# Reading a minibinder's interface with SET and MYND domain containing 3

The binder covered a mostly helical face of SET and MYND domain containing 3, from Laurasiatheria, where exposed methionines, leucines and a phenylalanine lay among basic side chains. The target sequence may represent just one domain. Structures and effects on binding alike were computed, not measured.

Target: MDADMLTGDEQVWKEVQESLKKIEELKAHWKWEQVLATCQTIISSNSERLPDINIYQLKVLDCAMDACINLGLLEEALFYGIRTMEPYRIFFPGSHPVRGVQVMKVGKLQLHQGMFPQAMKNLRLKNVMPTSEPPEGAQPGGPTARP

Starting binder: PVSPEELEAMRSRLEAFKKEFAGNPEKEEWLDKIEKALNAGDAEEFKRLFFRFLDEFEEELKKQAQQ

Computed backbone of the complex, before any changes:
Amino acid sequence: MDADMLTGDEQVWKEVQESLKKIEELKAHWKWEQVLATCQTIISSNSERLPDINIYQLKVLDCAMDACINLGLLEEALFYGIRTMEPYRIFFPGSHPVRGVQVMKVGKLQLHQGMFPQAMKNLRLKNVMPTSEPPEGAQPGGPTARP
Amino acid sequence: PVSPEELEAMRSRLEAFKKEFAGNPEKEEWLDKIEKALNAGDAEEFKRLFFRFLDEFEEELKKQAQQ
């Protein structure tokens, strides 16, 4: 039985793991264009062979988002950021602070681009605060009762 | 441009934050200023204040994530 976090072709994710060392070195020298190009090559090459829930694929998506932010490519940054949302929910369930940081980053990208409904959805207290209290269960006499 | 429905959703979100931070005067003051900017239709001031509020939250979460 394979580990759920290491799904996909072992040869492929081991190559990605090795590529992450190069990506870290490029980041240390602020070579953001090369970081992004390397990430893009990996992401497009692995689209059918390595799922986004593979931990090394997820780390590449994170690096691509960071590179895009530093290069001012906010639409592309959001594209990668949105792809990380479900894997982060799986790896850091509940109100884990690591997931909270990622959700805040994506929400801020959405706000920068005028996507208020999507941003407000991501910035719900249950996603960014360590409290998991349920929504209003009692009817407060208004239209806030929801299924 | 923000629709009336979106504006109401933003107000509801701000109200939820105000309840969560009840008893924290610094956070309450920030949220009150954000709400006033929203009511005045001052989109630039709303964005500036709201982003600063969120930036402080992110830093607090980063500290928790390091532990």
């Amino acid at each position: 039985m394979d580990a759920d976090m290491l799904t996909g072709d072992e040869q492929v994710w081991k190559e990605v793991q090795e590529s992450l060392k190069k990506i870290e070195e490029l980041k240390a020298h602020w070579k953001w264009e090369q970081v992004l190009a390397t990430c893009q090559t990996i992401i497009s090459s692995n689209s059918e062979r390595l799922p986004d829930i593979n931990i090394y694929q997820l780390k590449v998506l994170d690096c691509a988002m960071d590179a895009c932010i530093n290069l001012g490519l906010l639409e592309e940054a959001l594209f990668y950021g949105i792809r990380t949302m479900e894997p982060y929910r799986i790896f850091f369930p509940g109100s884990h602070p690591v997931r909270g940081v990622q959700v805040m980053k994506v929400g801020k990208l959405q706000l920068h681009q005028g996507m208020f409904p999507q941003a407000m959805k991501n910035l719900r207290l249950k996603n960014v605060m360590p409290t998991s209290e349920p929504p209003e269960g009692a009817q407060p006499g208004g239209p806030t009762a929801r299924p | 441009p923000v629709s009336p429905e979106e504006l109401e959703a933003m107000r509801s979100r701000l109200e939820a934050f105000k309840k969560e931070f009840a008893g924290n005067p610094e956070k309450e003051e920030w949220l009150d200023k954000i709400e006033k900017a929203l009511n005045a239709g001052d989109a630039e001031e709303f964005k500036r204040l709201f982003f600063r509020f969120l930036d402080e939250f992110e830093e607090e979460l980063k500290k928790q994530a390091q532990q």

The 67-residue binder began with helix 1 lying along target F116, P117, M120, R124, L125 and M129, and helix 3 running from F116 past H112, L111 and K108 toward M104, V101 and P97. Throughout, residues numbered up to 67 are the binder's and higher ones the target's. Each mutant was made from the best design so far and compared with it.

## 1. E20R + L54V

E20R + L54V was predicted to bind far more weakly than the starting design and was dropped. In helix 1, E20 had rested on target M129, while L54 in helix 3 sat among M104, K108 and L123. The mutant had no reliable pose to inspect. Valine may have underfilled that site, but the charge reversal could also have contributed.

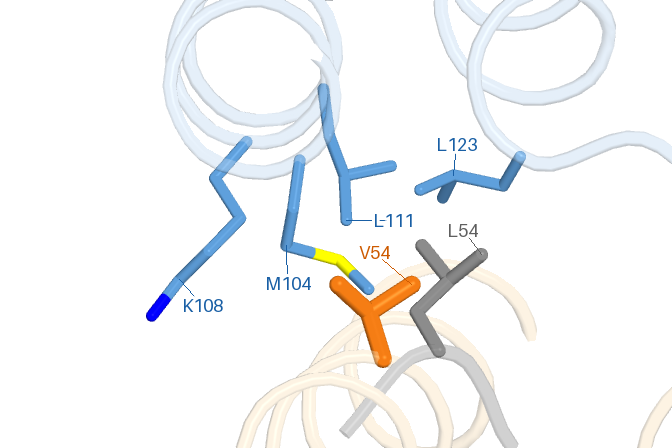
L54V beside target M104, K108, L111 and L123, with the old side chain gray, the new one orange and target residues blue. Dashes in these pictures mark polar contacts in a single prediction; only those that persist from model to model count as bonds in the text.

## 2. L54D + F57L

L54D + F57L seemed to leave predicted affinity much lower, and was discarded. Again no trustworthy pose emerged. Aspartate put a charge where leucine had met target M104 and L123, probably a costly burial, though the smaller replacement for F57, which had touched M129, may have mattered too.

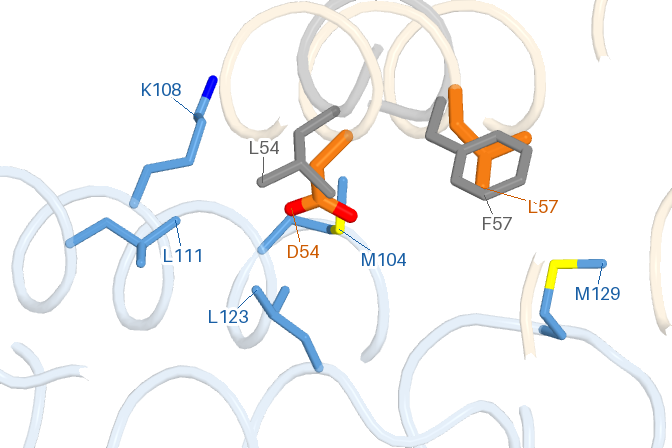
L54D + F57L, laid onto the earlier pose, with target M104, K108, L123 and M129.

## 3. E6V + M10A + A16D

With E6V + M10A + A16D, the binder's modelled hold tightened, and all three helix 1 mutations were carried forward. Position 6 moved from target P117 to F116, A10 lost F116 and only grazed M120, and D16 settled against L125, which alanine had hardly reached. Elsewhere R13 gained L123 and F57 gained M104 and V128, while F21 left M129. Valine against an aromatic ring made chemical sense, but this mutant could not apportion the credit.

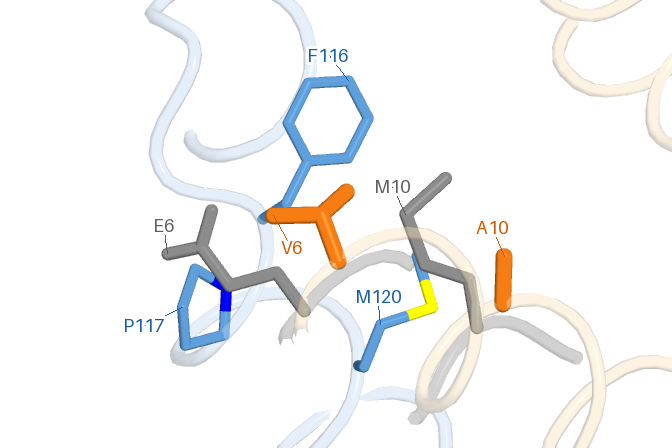
E6V and M10A with target F116, P117 and M120.

## 4. R13K + F50L + K62L

R13K + F50L + K62L came out a weaker predicted binder than the best design so far and was set aside. K13 lost arginine's hydrogen bond to the target M120 backbone and its packing on L123 and R124, yet remained a positive charge near R124. L50 kept L111 but lost M120, and L62 touched V101 as lysine had. Thinner packing around M120 was a plausible cause.

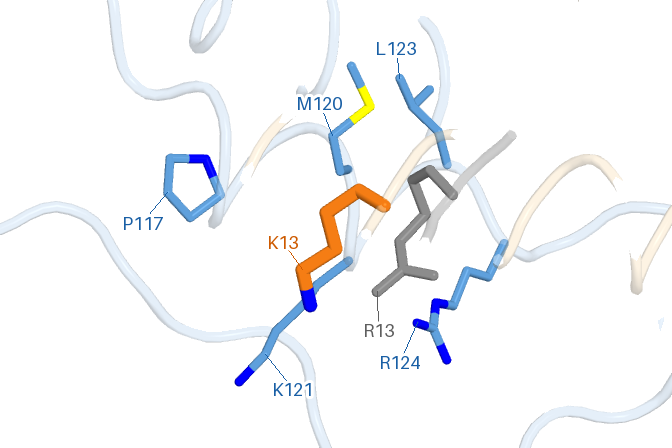
R13K with target M120, L123 and R124.

## 5. F50Y + F51T

F50Y + F51T appeared to lower predicted affinity, so it was not kept. Y50 retained target L111 and M120 and added L123, but T51 only brushed K108 and L111, where phenylalanine had covered both along with H112. A small polar residue probably served this patch poorly, although the tyrosine could not be cleared of blame.

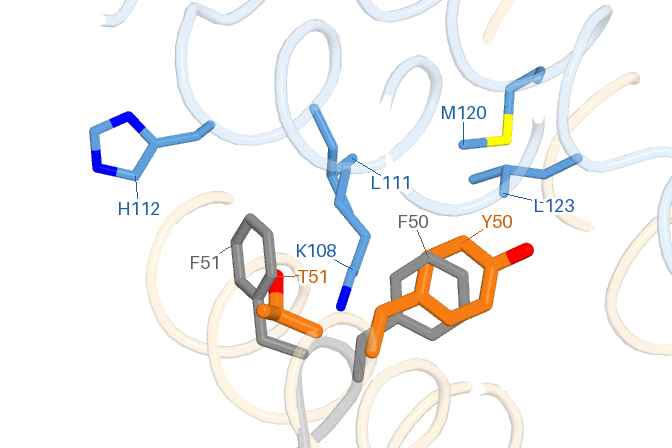
F50Y + F51T with target K108, L111, H112, M120 and L123.

## 6. V6I + D16E + F51Y

With V6I + D16E + F51Y, the computed hold was essentially unchanged, and the best design so far stood. I6 added target P117 to F116, and E16 gained a hydrogen bond to the L125 backbone. Y51 kept K108 and L111 but lost H112. Gains and losses may have cancelled, or each may have mattered little.

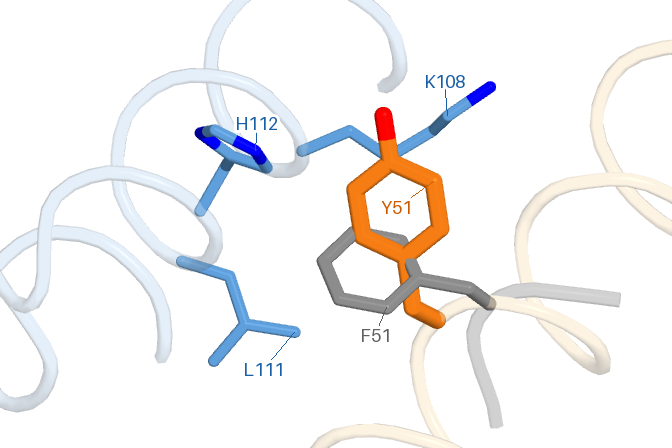
F51Y with target K108, L111 and H112.

## 7. E58D + A65I

E58D + A65I was predicted to bind much more weakly and went no further. In helix 3, E58 had lain on target M104 and formed a salt bridge with K108, while A65 sat against P97 and V98. Aspartate may have been too short, or isoleucine too bulky, but without a dependable pose neither idea could be checked.

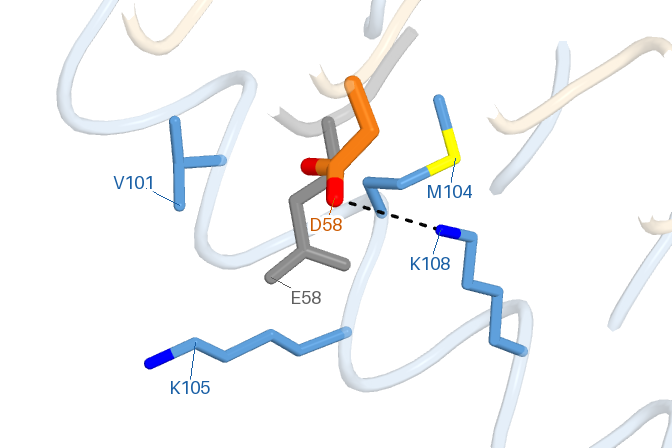
E58D with target V101, M104, K105 and K108.

## 8. F51I

F51I seemed to raise predicted affinity, and it joined the best design so far. Isoleucine kept target L111 and H112 while giving up K108. Elsewhere F46 gained F116 and M120 and E58 gained V101, although R13 left L123 and E20 left L125. The gain belonged to this one mutation, perhaps because a compact, nonpolar side chain let helix 3 seat better.

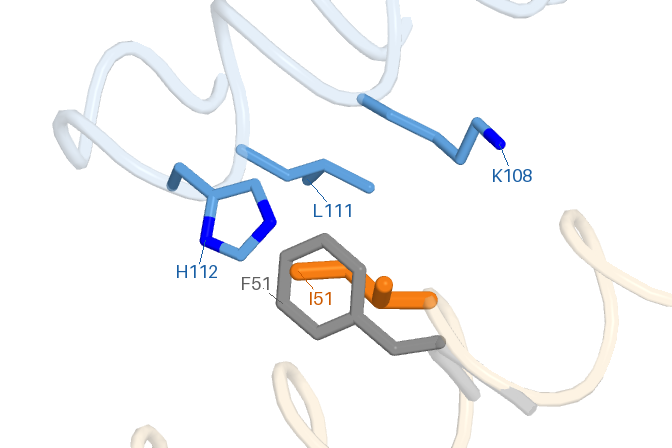
F51I with target K108, L111 and H112.

## 9. F17Y + E20Y

With F17Y + E20Y, the modelled grip tightened, and both tyrosines were retained. Y17 stayed on target L125 and donated a hydrogen bond to the L123 backbone, which phenylalanine could not do. Y20 spread over L125, M129 and P135, where glutamate had met only M129. Either could have outweighed the contacts that F57 and L61 lost in helix 3.

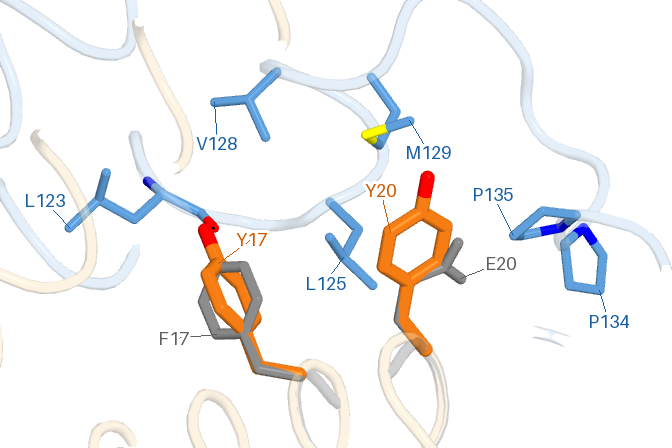
F17Y + E20Y, with the old binder laid onto the new pose, beside target L123, L125, M129 and P135.

## 10. F57M + K62L

F57M + K62L was predicted to bind about as strongly as the best design so far, and was not adopted. M57 touched target M104 and M129 just as phenylalanine had, and L62 preserved the contact with V101. Both sites apparently tolerated another source of nonpolar surface, and removing the lysine charge brought no evident benefit.

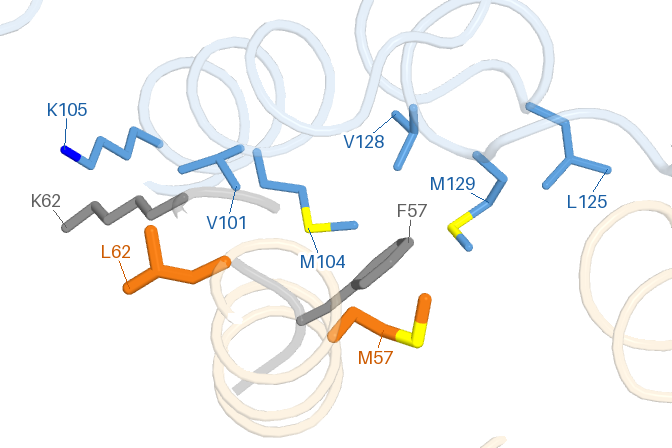
F57M + K62L with target V101, M104, K105 and M129.

## 11. N24Q + K47Q + D55W

N24Q + K47Q + D55W appeared to cut predicted affinity sharply and was abandoned. Loop position 24 had no lasting target contact either way. In helix 3, Q47 kept a hydrogen bond to the H112 backbone and added one to L111, but its packing shifted from F116 to L111. W55 scarcely reached K108, with which aspartate had formed a salt bridge. That lost ion pair was the likeliest culprit, though it was not isolated.

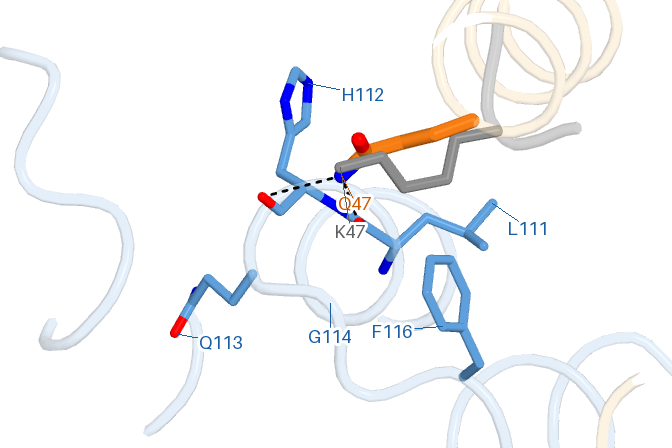
K47Q with target L111, H112 and F116.

## 12. G23N

With G23N, the computed hold stayed about where it was, and glycine remained. Neither residue made a persistent target contact from this loop, so the lack of effect was unsurprising.

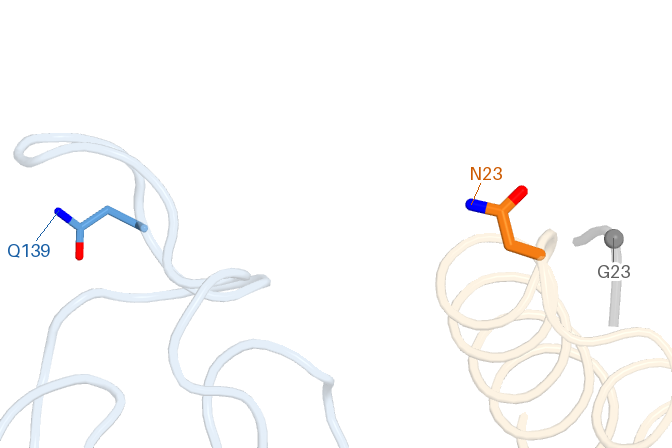
G23N with target Q139.

## 13. L54M

L54M gave a weaker predicted binder and was not carried forward. Methionine met the same target residues as leucine, M104, K108 and L123, while L61 gained P130 and A10 lost M120. Those contacts did not explain the decline. Taken with the valine and aspartate mutants, it suggested that the site preferred leucine's particular size and branching.

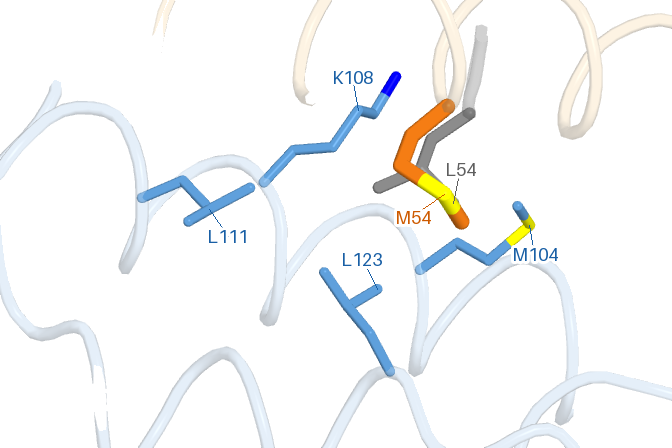
L54M with target M104, K108, L111 and L123.

## 14. V6E

V6E, restoring the starting residue, seemed to reduce predicted affinity, so valine stayed. Both side chains touched target F116 and P117, so chemistry probably mattered more than reach: a carboxylate is a poor neighbor for two nonpolar rings. This suggested that E6V had contributed to the gain in mutant 3.

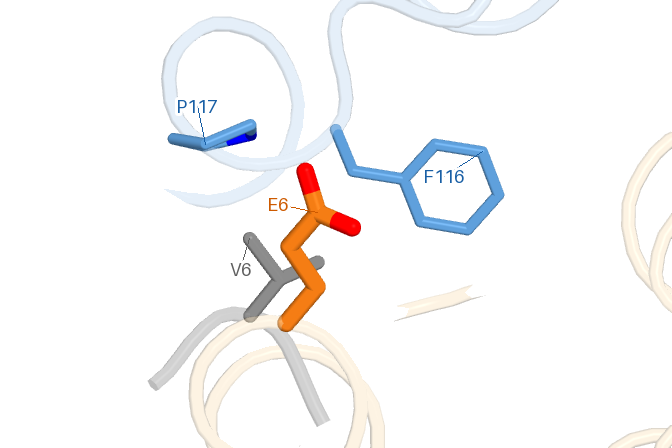
V6E with target F116 and P117.

## 15. V2L + R13I

With V2L + R13I, the predicted hold grew firmer, and this became the best design so far. In the N-terminal loop, L2 reached target F116, which valine had no longer been touching steadily. I13 kept M120 and R124 but gave up L123 and the backbone hydrogen bond, evidently an affordable loss. Unlike lysine, it also removed the positive charge beside R124. Relief of that repulsion, the new leucine contact, or both could have been responsible.

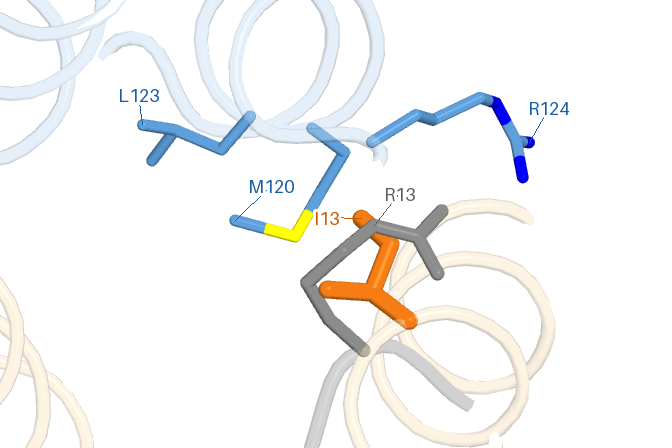
R13I with target M120, L123 and R124.

## 16. V6W + I51N

V6W + I51N was predicted to bind far more weakly and was rejected. W6 lost target F116 and only skimmed P117, while N51 kept L111 but lost H112. Tryptophan was probably too large for its site and asparagine too polar, echoing threonine at 51, but their shares could not be separated.

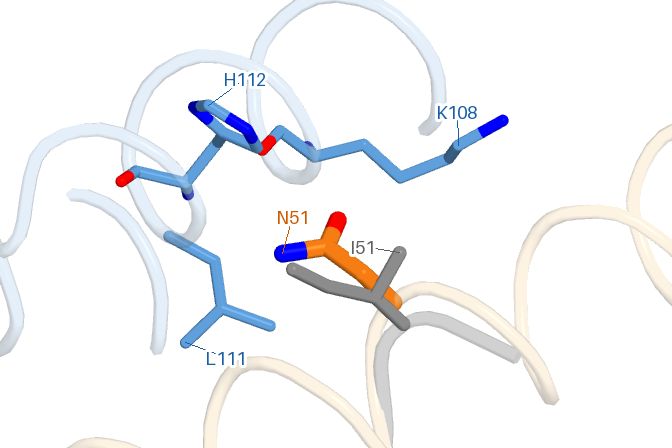
I51N with target K108, L111 and H112.

## 17. A9E + A43T + K63R

A9E + A43T + K63R appeared to leave predicted affinity much as it was, and none was kept. In helix 1, E9 retained alanine's contact with target M120 and added a salt bridge to R124. In helix 3, T43 newly touched F116, and position 63 remained unengaged. F46 lost M120 and F50 lost L123, possibly offsetting the additions.

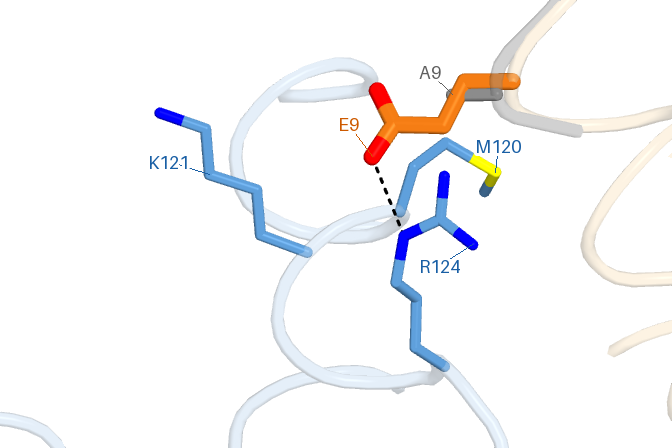
A9E with target M120, K121 and R124.

## 18. A9E + E35L

With A9E + E35L, the modelled hold was effectively unchanged, and the best design so far stood. The salt bridge to target R124 reappeared, while position 35 in helix 2 had no steady target contact before or after. Twice this ion pair had brought no net gain, perhaps because it barely repaid the cost of displacing water.

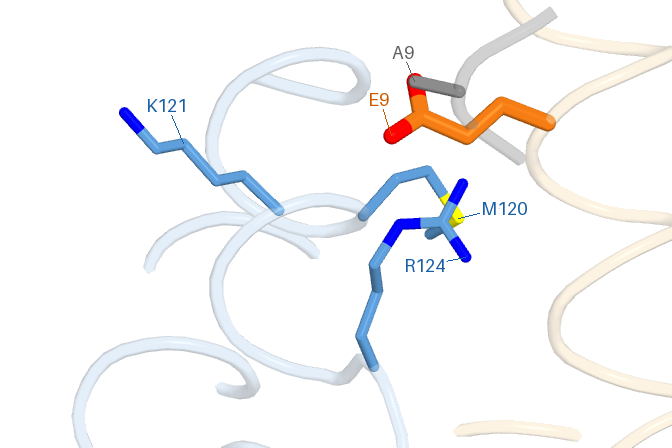
A9E beside target M120, K121 and R124.

## 19. G23A + D55I + E58R

G23A + D55I + E58R was a much weaker predicted binder and was discarded. Loop position 23 lost only a glancing contact with target G141. Both salt bridges to K108 vanished, however: I55 hardly met the lysine, and R58, though packed on V101 and M104, set a like charge beside it. K62 also left V101, and A65 left P97. Losing the acidic pair probably unsettled this end of helix 3.

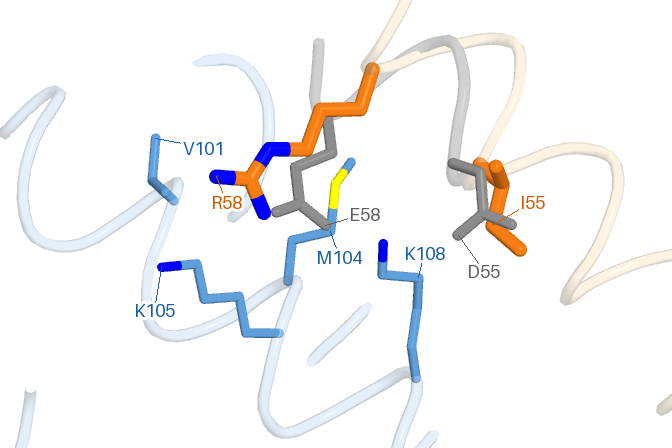
D55I + E58R with target V101, M104, K105 and K108.

## What this target wants from a binder

The best design overall was mutant 15, carrying V2L + E6V + M10A + R13I + A16D + F17Y + E20Y + F51I. It was predicted to bind far more strongly than the start, with a confidently modelled interface.

Final binder: PLSPEVLEAARSILEDYKKYFAGNPEKEEWLDKIEKALNAGDAEEFKRLFIRFLDEFEEELKKQAQQ

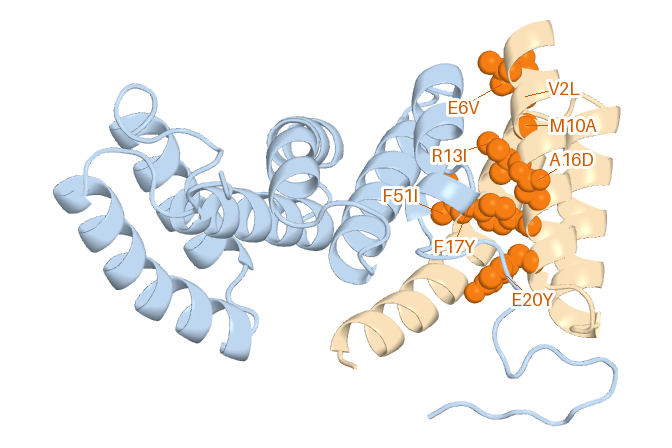
The final complex, with the target pale blue, the binder pale orange and side chains differing from the start as orange spheres.

On helix 3, the predictions favored leucine at 54 against target M104, K108 and L123, and isoleucine at 51 against L111 and H112. Both preferences were supported by single mutations. They also favored keeping D55 and E58 paired with K108, since every mutant that altered either fared much worse, though always alongside other changes. F46, F50 and F57 supplied further nonpolar packing.

Along helix 1 and the loop before it, the predictions favored modest aliphatic side chains: L2 and V6 on target F116, and I13 on M120 and R124. Tyrosines at 17 and 20 were favored as a pair, one bonding to the L123 backbone and the other covering L125, M129 and the loop from S132 to P135.

The changes to avoid, on these predictions, were glutamate or great bulk at 6, small polar residues at 51, replacing L54, and removing or reversing the negative charges facing K108.